Student: The target is antibiotic biosynthesis monooxygenase from a Steroidobacteraceae bacterium: MYRIVWEYDVRPEQITQFEQVYSSEGLWAQFFRNSADYIGTELFRATGETRRYITLDRWRSRAAYEAFRKTFAADYAHLDEWCERLVEHERTLGVTDDGKD

The starting binder is a nanobody, with both chains numbered sequentially: EVQLLESGGGLVQPGGSLRLSCAASGRTYSGGGMGWFRQAPGKGREFVATIVWITGNTYYGDSVKGRFTISRDNSKNTAYLQMNSLRAEDTAVYYCAAADEPGLEFIPESDFDYWGQGTQVTVSS

The predicted pose of the binder on its target:
């Protein structure tokens, strides 16, 4: 299983929309479901924080994730660009790969 | 700046088929989806079909359900409307439309940002 962890500082006025967009049934999760190898996304709010969030994206393999990024590169970039209105900052915290499906 | 160009219209006999195409020009990417609408002389504009970009979900007007199929080729920035089993009442100008704002649900007519000039479809014996 390949896991990607993202961190976001969310614009205060955009928290409700951010939660909808980044939820397990939101725009990103639905977009990733164009791949049969996408497993799911979980959205977490940092304890004691009102605007800091973490997502955990789960894929069957690194190869599957990289294939999706290549096939849907333009679509990914467009959604990512639109989502800039929701956040002040975003960064990848890291990836984990346990080598199991 | 962004233009939608419809093609594929024309004259066809009842029971025939046509495939409409809508090519977007310019840099704008339609992140919400694409749709087709039609207007017969003396009538209001009627919803025909919509495809939501993110989910691939399709929606059809009752009068065309089962006969028309909407599709989209994102690599070509093009939408298609396959029209089968055509009837005289399908005679209209067909308009392509595109929406910028991403979403998961049906895209109402008012949410479309770009409109083509239309292509005539005439179904006649």
């Amino acid at each position: 299983m390949y896991r990607i962890v993202w961190e976001y500082d969310v614009r205060p006025e955009q928290i409700t929309q951010f939660e909808q967009v980044y939820s397990s049934e939101g725009l990103w999760a639905q977009f990733f479901r164009n791949s049969a190898d996408y497993i799911g996304t979980e959205l977490f709010r940092a304890t004691g924080e009102t605007r800091r969030y973490i997502t955990l994206d789960r894929w069957r393999s690194r190869a599957a994730y990289e294939a999706f990024r290549k096939t849907f590169a333009a679509d990914y970039a467009h959604l990512d660009e639109w989502c800039e209105r929701l956040v002040e900052h975003e960064r990848t915290l890291g990836v984990t790969d346990d080598g199991k499906d | 700046e962004v233009q939608l160009l419809e093609s594929g219209g024309g004259l066809v006999q009842p029971g025939g088929s046509l495939r409409l195409s809508c090519a977007a020009s310019g840099r704008t990417y339609s992140g919400g989806g694409m749709g087709w609408f039609r207007q017969a002389p003396g009538k209001g504009r009627e919803f025909v079909a919509t495809i939501v970009w993110i989910t691939g979900n399709t929606y059809y007007g009752d009068s065309v359900k089962g006969r028309f199929t909407i599709s989209r080729d994102n690599s070509k920035n093009t939408a298609y409307l396959q029209m089968n089993s055509l009837r005289a009442e399908d005679t209209a100008v067909y308009y392509c439309a595109a929406a910028d704002e991403p979403g998961l649900e049906f895209i109402p007519e008012s949410d479309f940002d770009y409109w083509g000039q239309g292509t005539q479809v005439t179904v006649s014996s």

Tutor: Every structure and every effect on binding here comes from computation, not experiment.

Student: What is the net effect on binding when the starting nanobody receives I54T and T55F?

Tutor: A large predicted loss. The binder's Ile54 rests against target Leu27, Gln30 and Phe31 and has a backbone hydrogen bond to Asn34, while binder Thr55 only grazes Gln30. The variant has no reliable pose. Threonine may be too small and polar for that largely greasy patch, though T55F could also contribute.

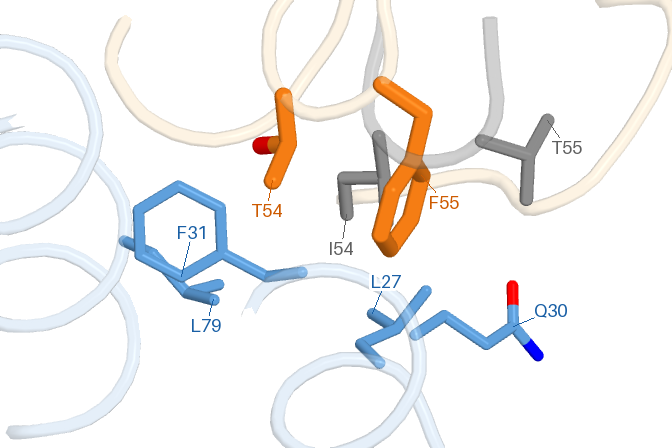
I54T and T55F near target Leu27, Gln30, Phe31 and Leu79, with old side chains gray, new ones orange and target residues blue. The close-ups each come from a single predicted structure, whose polar contacts are dashed; some don't hold up in repeat predictions, and the text doesn't count them.

Student: Should I prioritize I54A with L104I when choosing which binders to make?

Tutor: No, deprioritize it; predicted binding falls sharply. Both original side chains lie against target Leu27 and Gln30, and the variant cannot be placed with confidence. Alanine removes most of one side chain and isoleucine shifts the other's branch point, so either could loosen the fit.

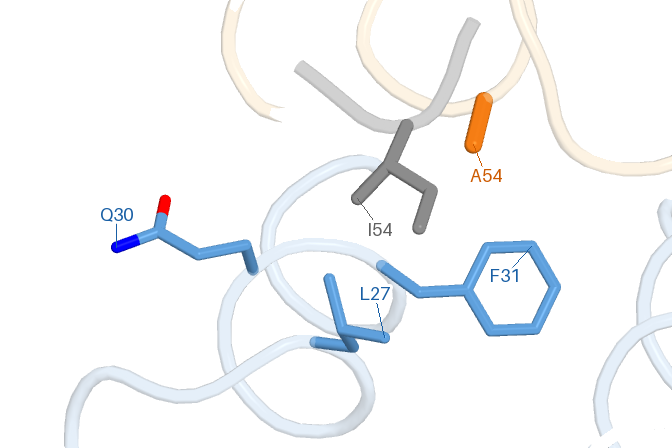
I54A laid onto the earlier pose, beside target Leu27, Gln30 and Phe31.

Student: What verdict would you give Y29W with I54T?

Tutor: Unfavourable; modelled binding goes far down. Binder Tyr29, which leans on target His78, becomes bulkier, while position 54 again loses hydrophobic surface. No dependable pose emerges, so I cannot apportion the blame.

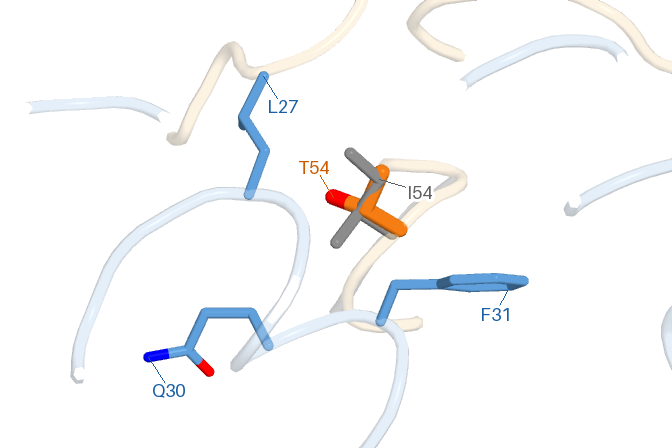
I54T superimposed on the earlier pose, with target Leu27, Gln30 and Phe31.

Student: Weaker or stronger: the binder with Y29T and L104H?

Tutor: Much weaker, by prediction, with no clear docking position. Threonine removes the ring that meets target His78, and histidine puts a polar ring where leucine meets target Leu27 and Gln30. Keeping the binder's Ile54 is evidently not enough.

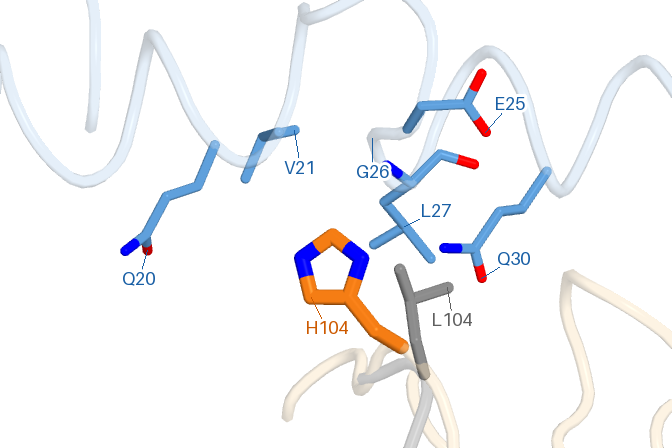
L104H near target Gly26, Leu27 and Gln30.

Student: True or false: the variant with W53K, I54T and G103W binds less tightly than the starting design.

Tutor: True, it is predicted to bind far less tightly. Binder Trp53 and Gly103 only brush target Asp75 and Leu27, respectively, and the variant's placement is uncertain. Tryptophan in place of glycine could crowd the CDR3 loop, but I54T is also a suspect. The starting sequence remains the working design.

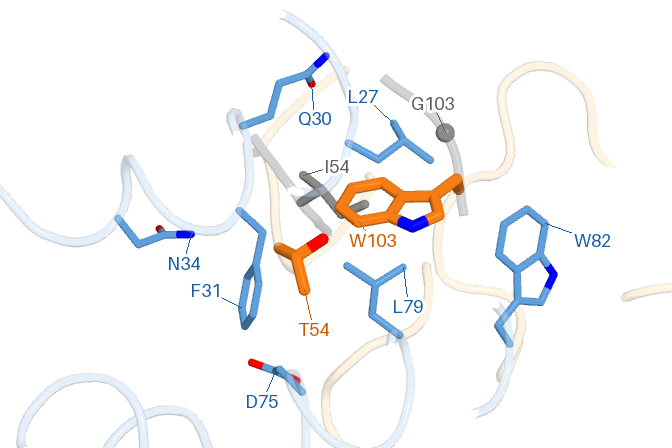
I54T and G103W among target Leu27, Phe31, Leu79 and Trp82.

Student: What is the net effect of Y29R, I54L and F106I?

Tutor: A net gain in predicted binding, and all three enter the working design. Binder Leu54 keeps the backbone bond to target Asn34 and the contact with Phe31, but trades Leu27 and Gln30 for Leu79. Leucine's different branching may suit this hydrophobic patch. Binder Arg29 touches target His78 less than tyrosine does, and position 106 makes no lasting contact before or after. No single mutation can take the credit.

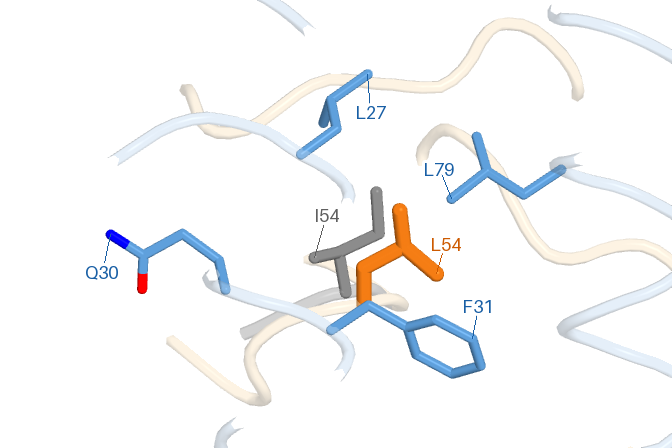
I54L beside target Leu27, Gln30, Phe31 and Leu79.

Student: Should I prioritize adding T28I, W53R and T55Q?

Tutor: No; expected binding drops steeply, and no reliable pose remains. In the working design, Trp53 hydrogen-bonds to target Asp75, while the two threonines offer little direct contact. Arginine could in principle pair with aspartate, so the shape of the tryptophan ring may matter more than a positive charge.

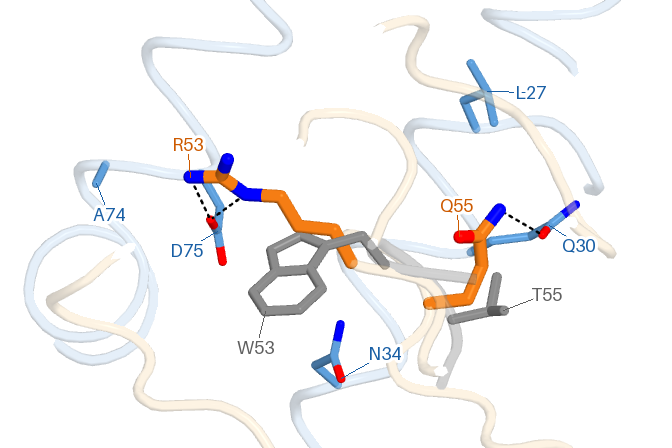
W53R and T55Q near target Gln30, Asn34 and Asp75.

Student: What is your verdict on L54W with D100L?

Tutor: Strongly unfavourable for predicted binding, with the docking unresolved. Tryptophan may be too large for leucine's place against target Phe31 and Leu79. Meanwhile, binder Asp100 hydrogen-bonds to target His78, which a leucine side chain cannot do.

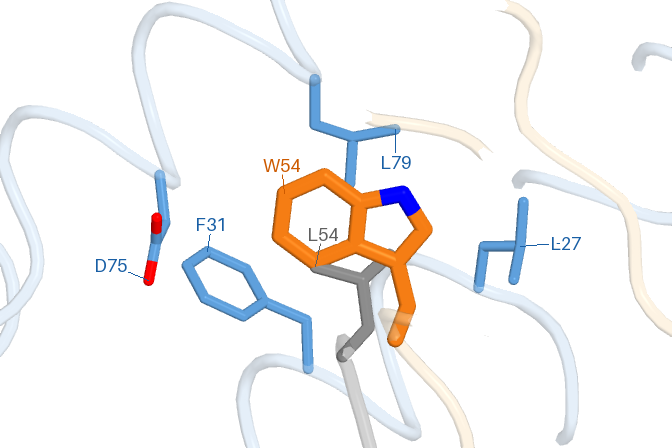
L54W among target Leu27, Phe31, Asp75 and Leu79.

Student: Weaker or stronger with R27K and L54T?

Tutor: Far weaker, as modelled, and without a trustworthy pose. Binder Arg27 forms a salt bridge with target Glu81; lysine keeps the charge but alters its reach. Threonine at 54 again offers target Phe31 and Leu79 less hydrophobic surface. Either might account for the loss.

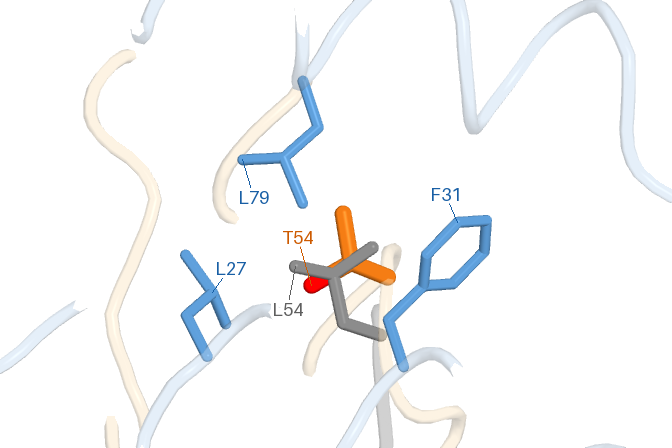
L54T beside target Leu27, Phe31 and Leu79.

Student: True or false: the variant with P102S and L104G binds less tightly than the working design.

Tutor: True, by a wide predicted margin. Binder Pro102 sits against target Leu79 and Trp82, and binder Leu104 against target Leu27 and Gln30. The mutations strip away nonpolar surface and probably make CDR3 floppier, which could explain why no clear pose appears.

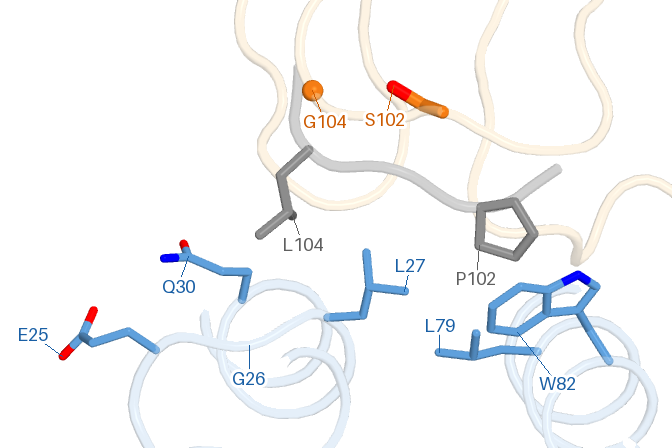
P102S and L104G laid onto the earlier pose, near target Leu27, Gln30, Leu79 and Trp82.

Student: What net effect do D100E and I107P have?

Tutor: A large gain in computed binding, so both join the working design. Binder Glu100 only skims target His78, losing aspartate's hydrogen bond, and position 107 has no steady contact either way. The new contacts arise elsewhere: binder Arg29 forms a salt bridge with target Glu81, and binder Pro102 settles against His78. Proline at 107 may stiffen the loop into a useful shape, though its effect is not isolated.

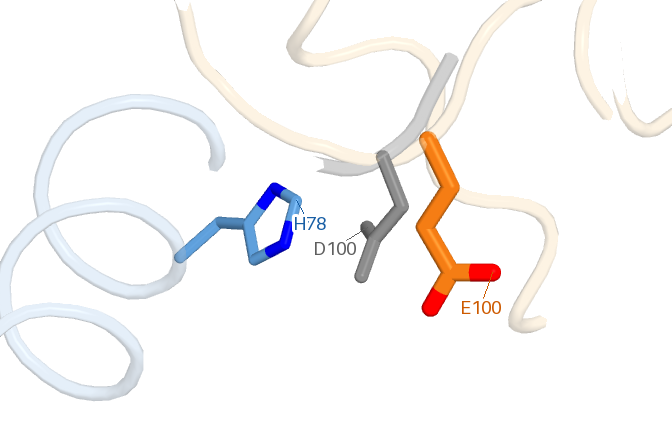
D100E beside target His78.

Student: Should I prioritize G31S with L104N?

Tutor: Yes; predicted binding rises, and the working design takes both. Where glycine scarcely reaches target His78, binder Ser31 presses against it and forms a hydrogen bond. Binder Asn104 keeps leucine's contacts with target Leu27 and Gln30 and adds a hydrogen bond to Gln30. Both supply compact polar partners for polar target residues, so either or both may help.

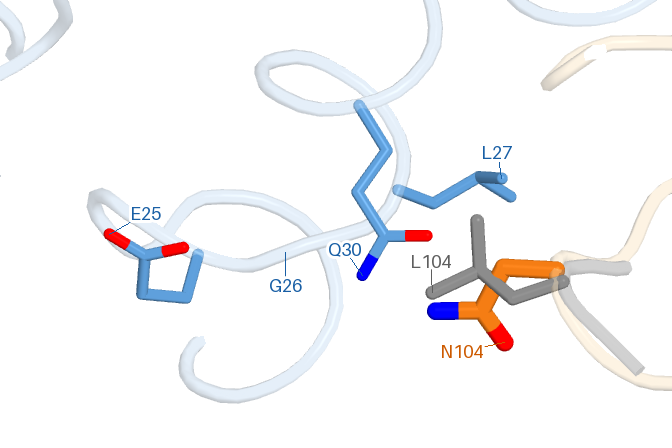
L104N near target Glu25, Gly26, Leu27 and Gln30.

Student: What verdict do R29S, S31G and E101D get?

Tutor: Unfavourable; predicted binding goes down greatly. Binder Ser29 hydrogen-bonds to target Asp75 and His78 but lacks arginine's salt bridge to Glu81. Binder Gly31 and Asp101 retain only faint contact with target His78 and Trp82, respectively, and binder Asn104 loses its Leu27 packing and Gln30 bond. New contacts from binder Thr55 to Gln30 and binder Glu100 to His78 apparently cannot compensate for the shortened side chains.

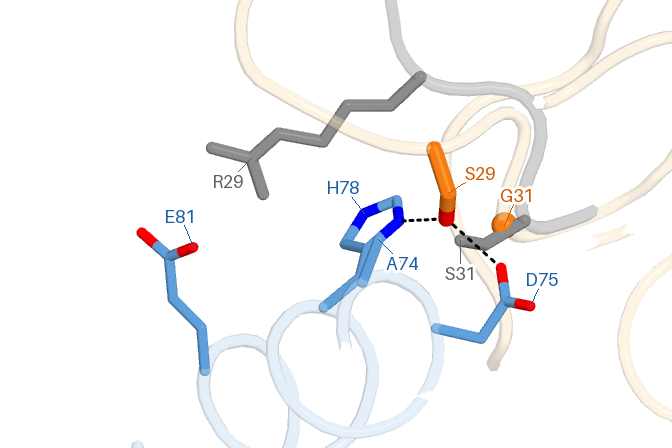
R29S and S31G near target Asp75, His78 and Glu81.

Student: Weaker or stronger: R29S with P102H?

Tutor: Much weaker in the prediction, with no settled pose. Serine again removes the charge that pairs with target Glu81. Histidine may also fit poorly where the binder's compact proline nestles against target His78, Leu79 and Trp82.

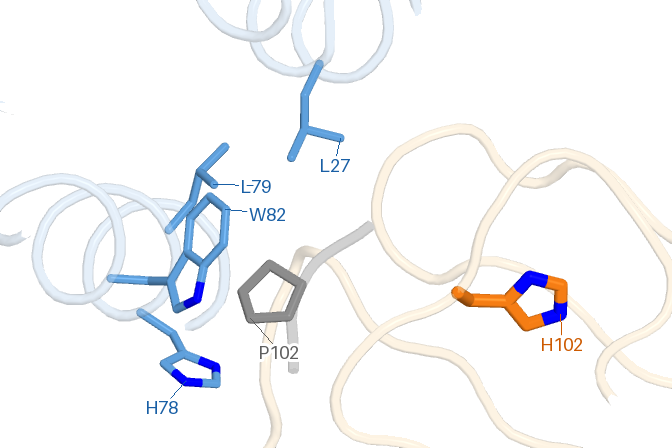
P102H superimposed on the earlier pose, with target His78, Leu79 and Trp82.

Student: True or false: S31T, G103S and N104F together loosen binding.

Tutor: True; expected binding is far weaker. Binder Thr31 keeps serine's contacts with target His78, and position 103 still just grazes target Leu27. Binder Phe104 covers target Gly26 as well as Leu27 and Gln30, but loses the hydrogen bond to Gln30. That may contribute, though the contacts do not explain so large a drop.

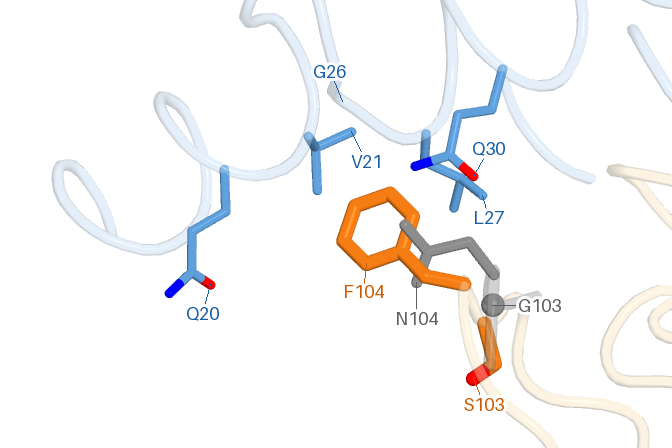
N104F and G103S near target Gly26, Leu27 and Gln30.

Student: What is the net effect of R29T with E100H?

Tutor: A net loss in predicted binding, so the working design stays. Binder Thr29 preserves the packing and hydrogen bond with target His78 but gives up the Glu81 salt bridge, while binder His100 loses glutamate's faint touch on His78. The missing salt bridge is a plausible cause, although E100H changes charge too.

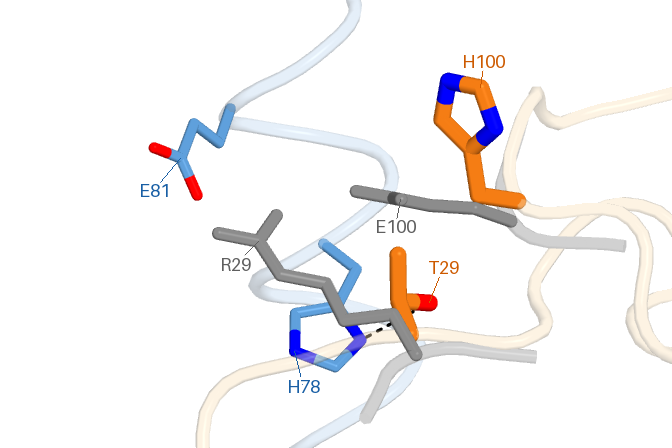
R29T and E100H beside target His78 and Glu81.

Student: Which design is best overall?

Tutor: The one carrying Y29R, G31S, I54L, D100E, L104N, F106I and I107P, which has a confidently modelled interface and far better predicted binding than the start: EVQLLESGGGLVQPGGSLRLSCAASGRTRSSGGMGWFRQAPGKGREFVATIVWLTGNTYYGDSVKGRFTISRDNSKNTAYLQMNSLRAEDTAVYYCAAAEEPGNEIPPESDFDYWGQGTQVTVSS

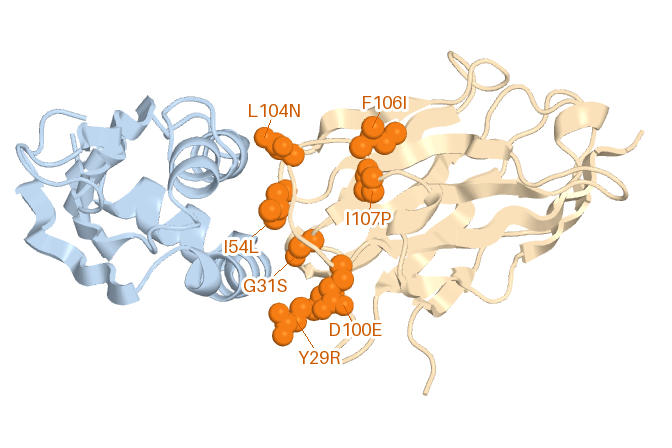
The final complex, with the target pale blue, the binder pale orange and side chains that differ from the start as orange spheres.

Student: What does this target want from a binder?

Tutor: The predictions favor close hydrophobic packing on its helices, supported by polar contacts. At binder position 54, that means a medium aliphatic side chain such as leucine against target Leu27, Phe31 and Leu79. Binder Pro102 supplies a compact ring against target His78, Leu79 and Trp82, with binder Glu101 long enough to lie on Trp82 too.

Around these, they favor a long, positive binder Arg29 for target Glu81 and His78, a small hydroxyl at 31 for His78, and an amide at 104 for target Gln30. Binder Trp53 and framework Asn74 hydrogen-bond to target Asp75, and framework Arg72 to target Asn34. The binder's Glu100 and Pro107 are favored as a pair despite little direct contact.

They argue against small, polar or very bulky residues at binder position 54, losing the charge at 29, and replacing its Trp53, Pro102 or Gly103. Because the mutations always come in groups, each single-position preference remains an inference.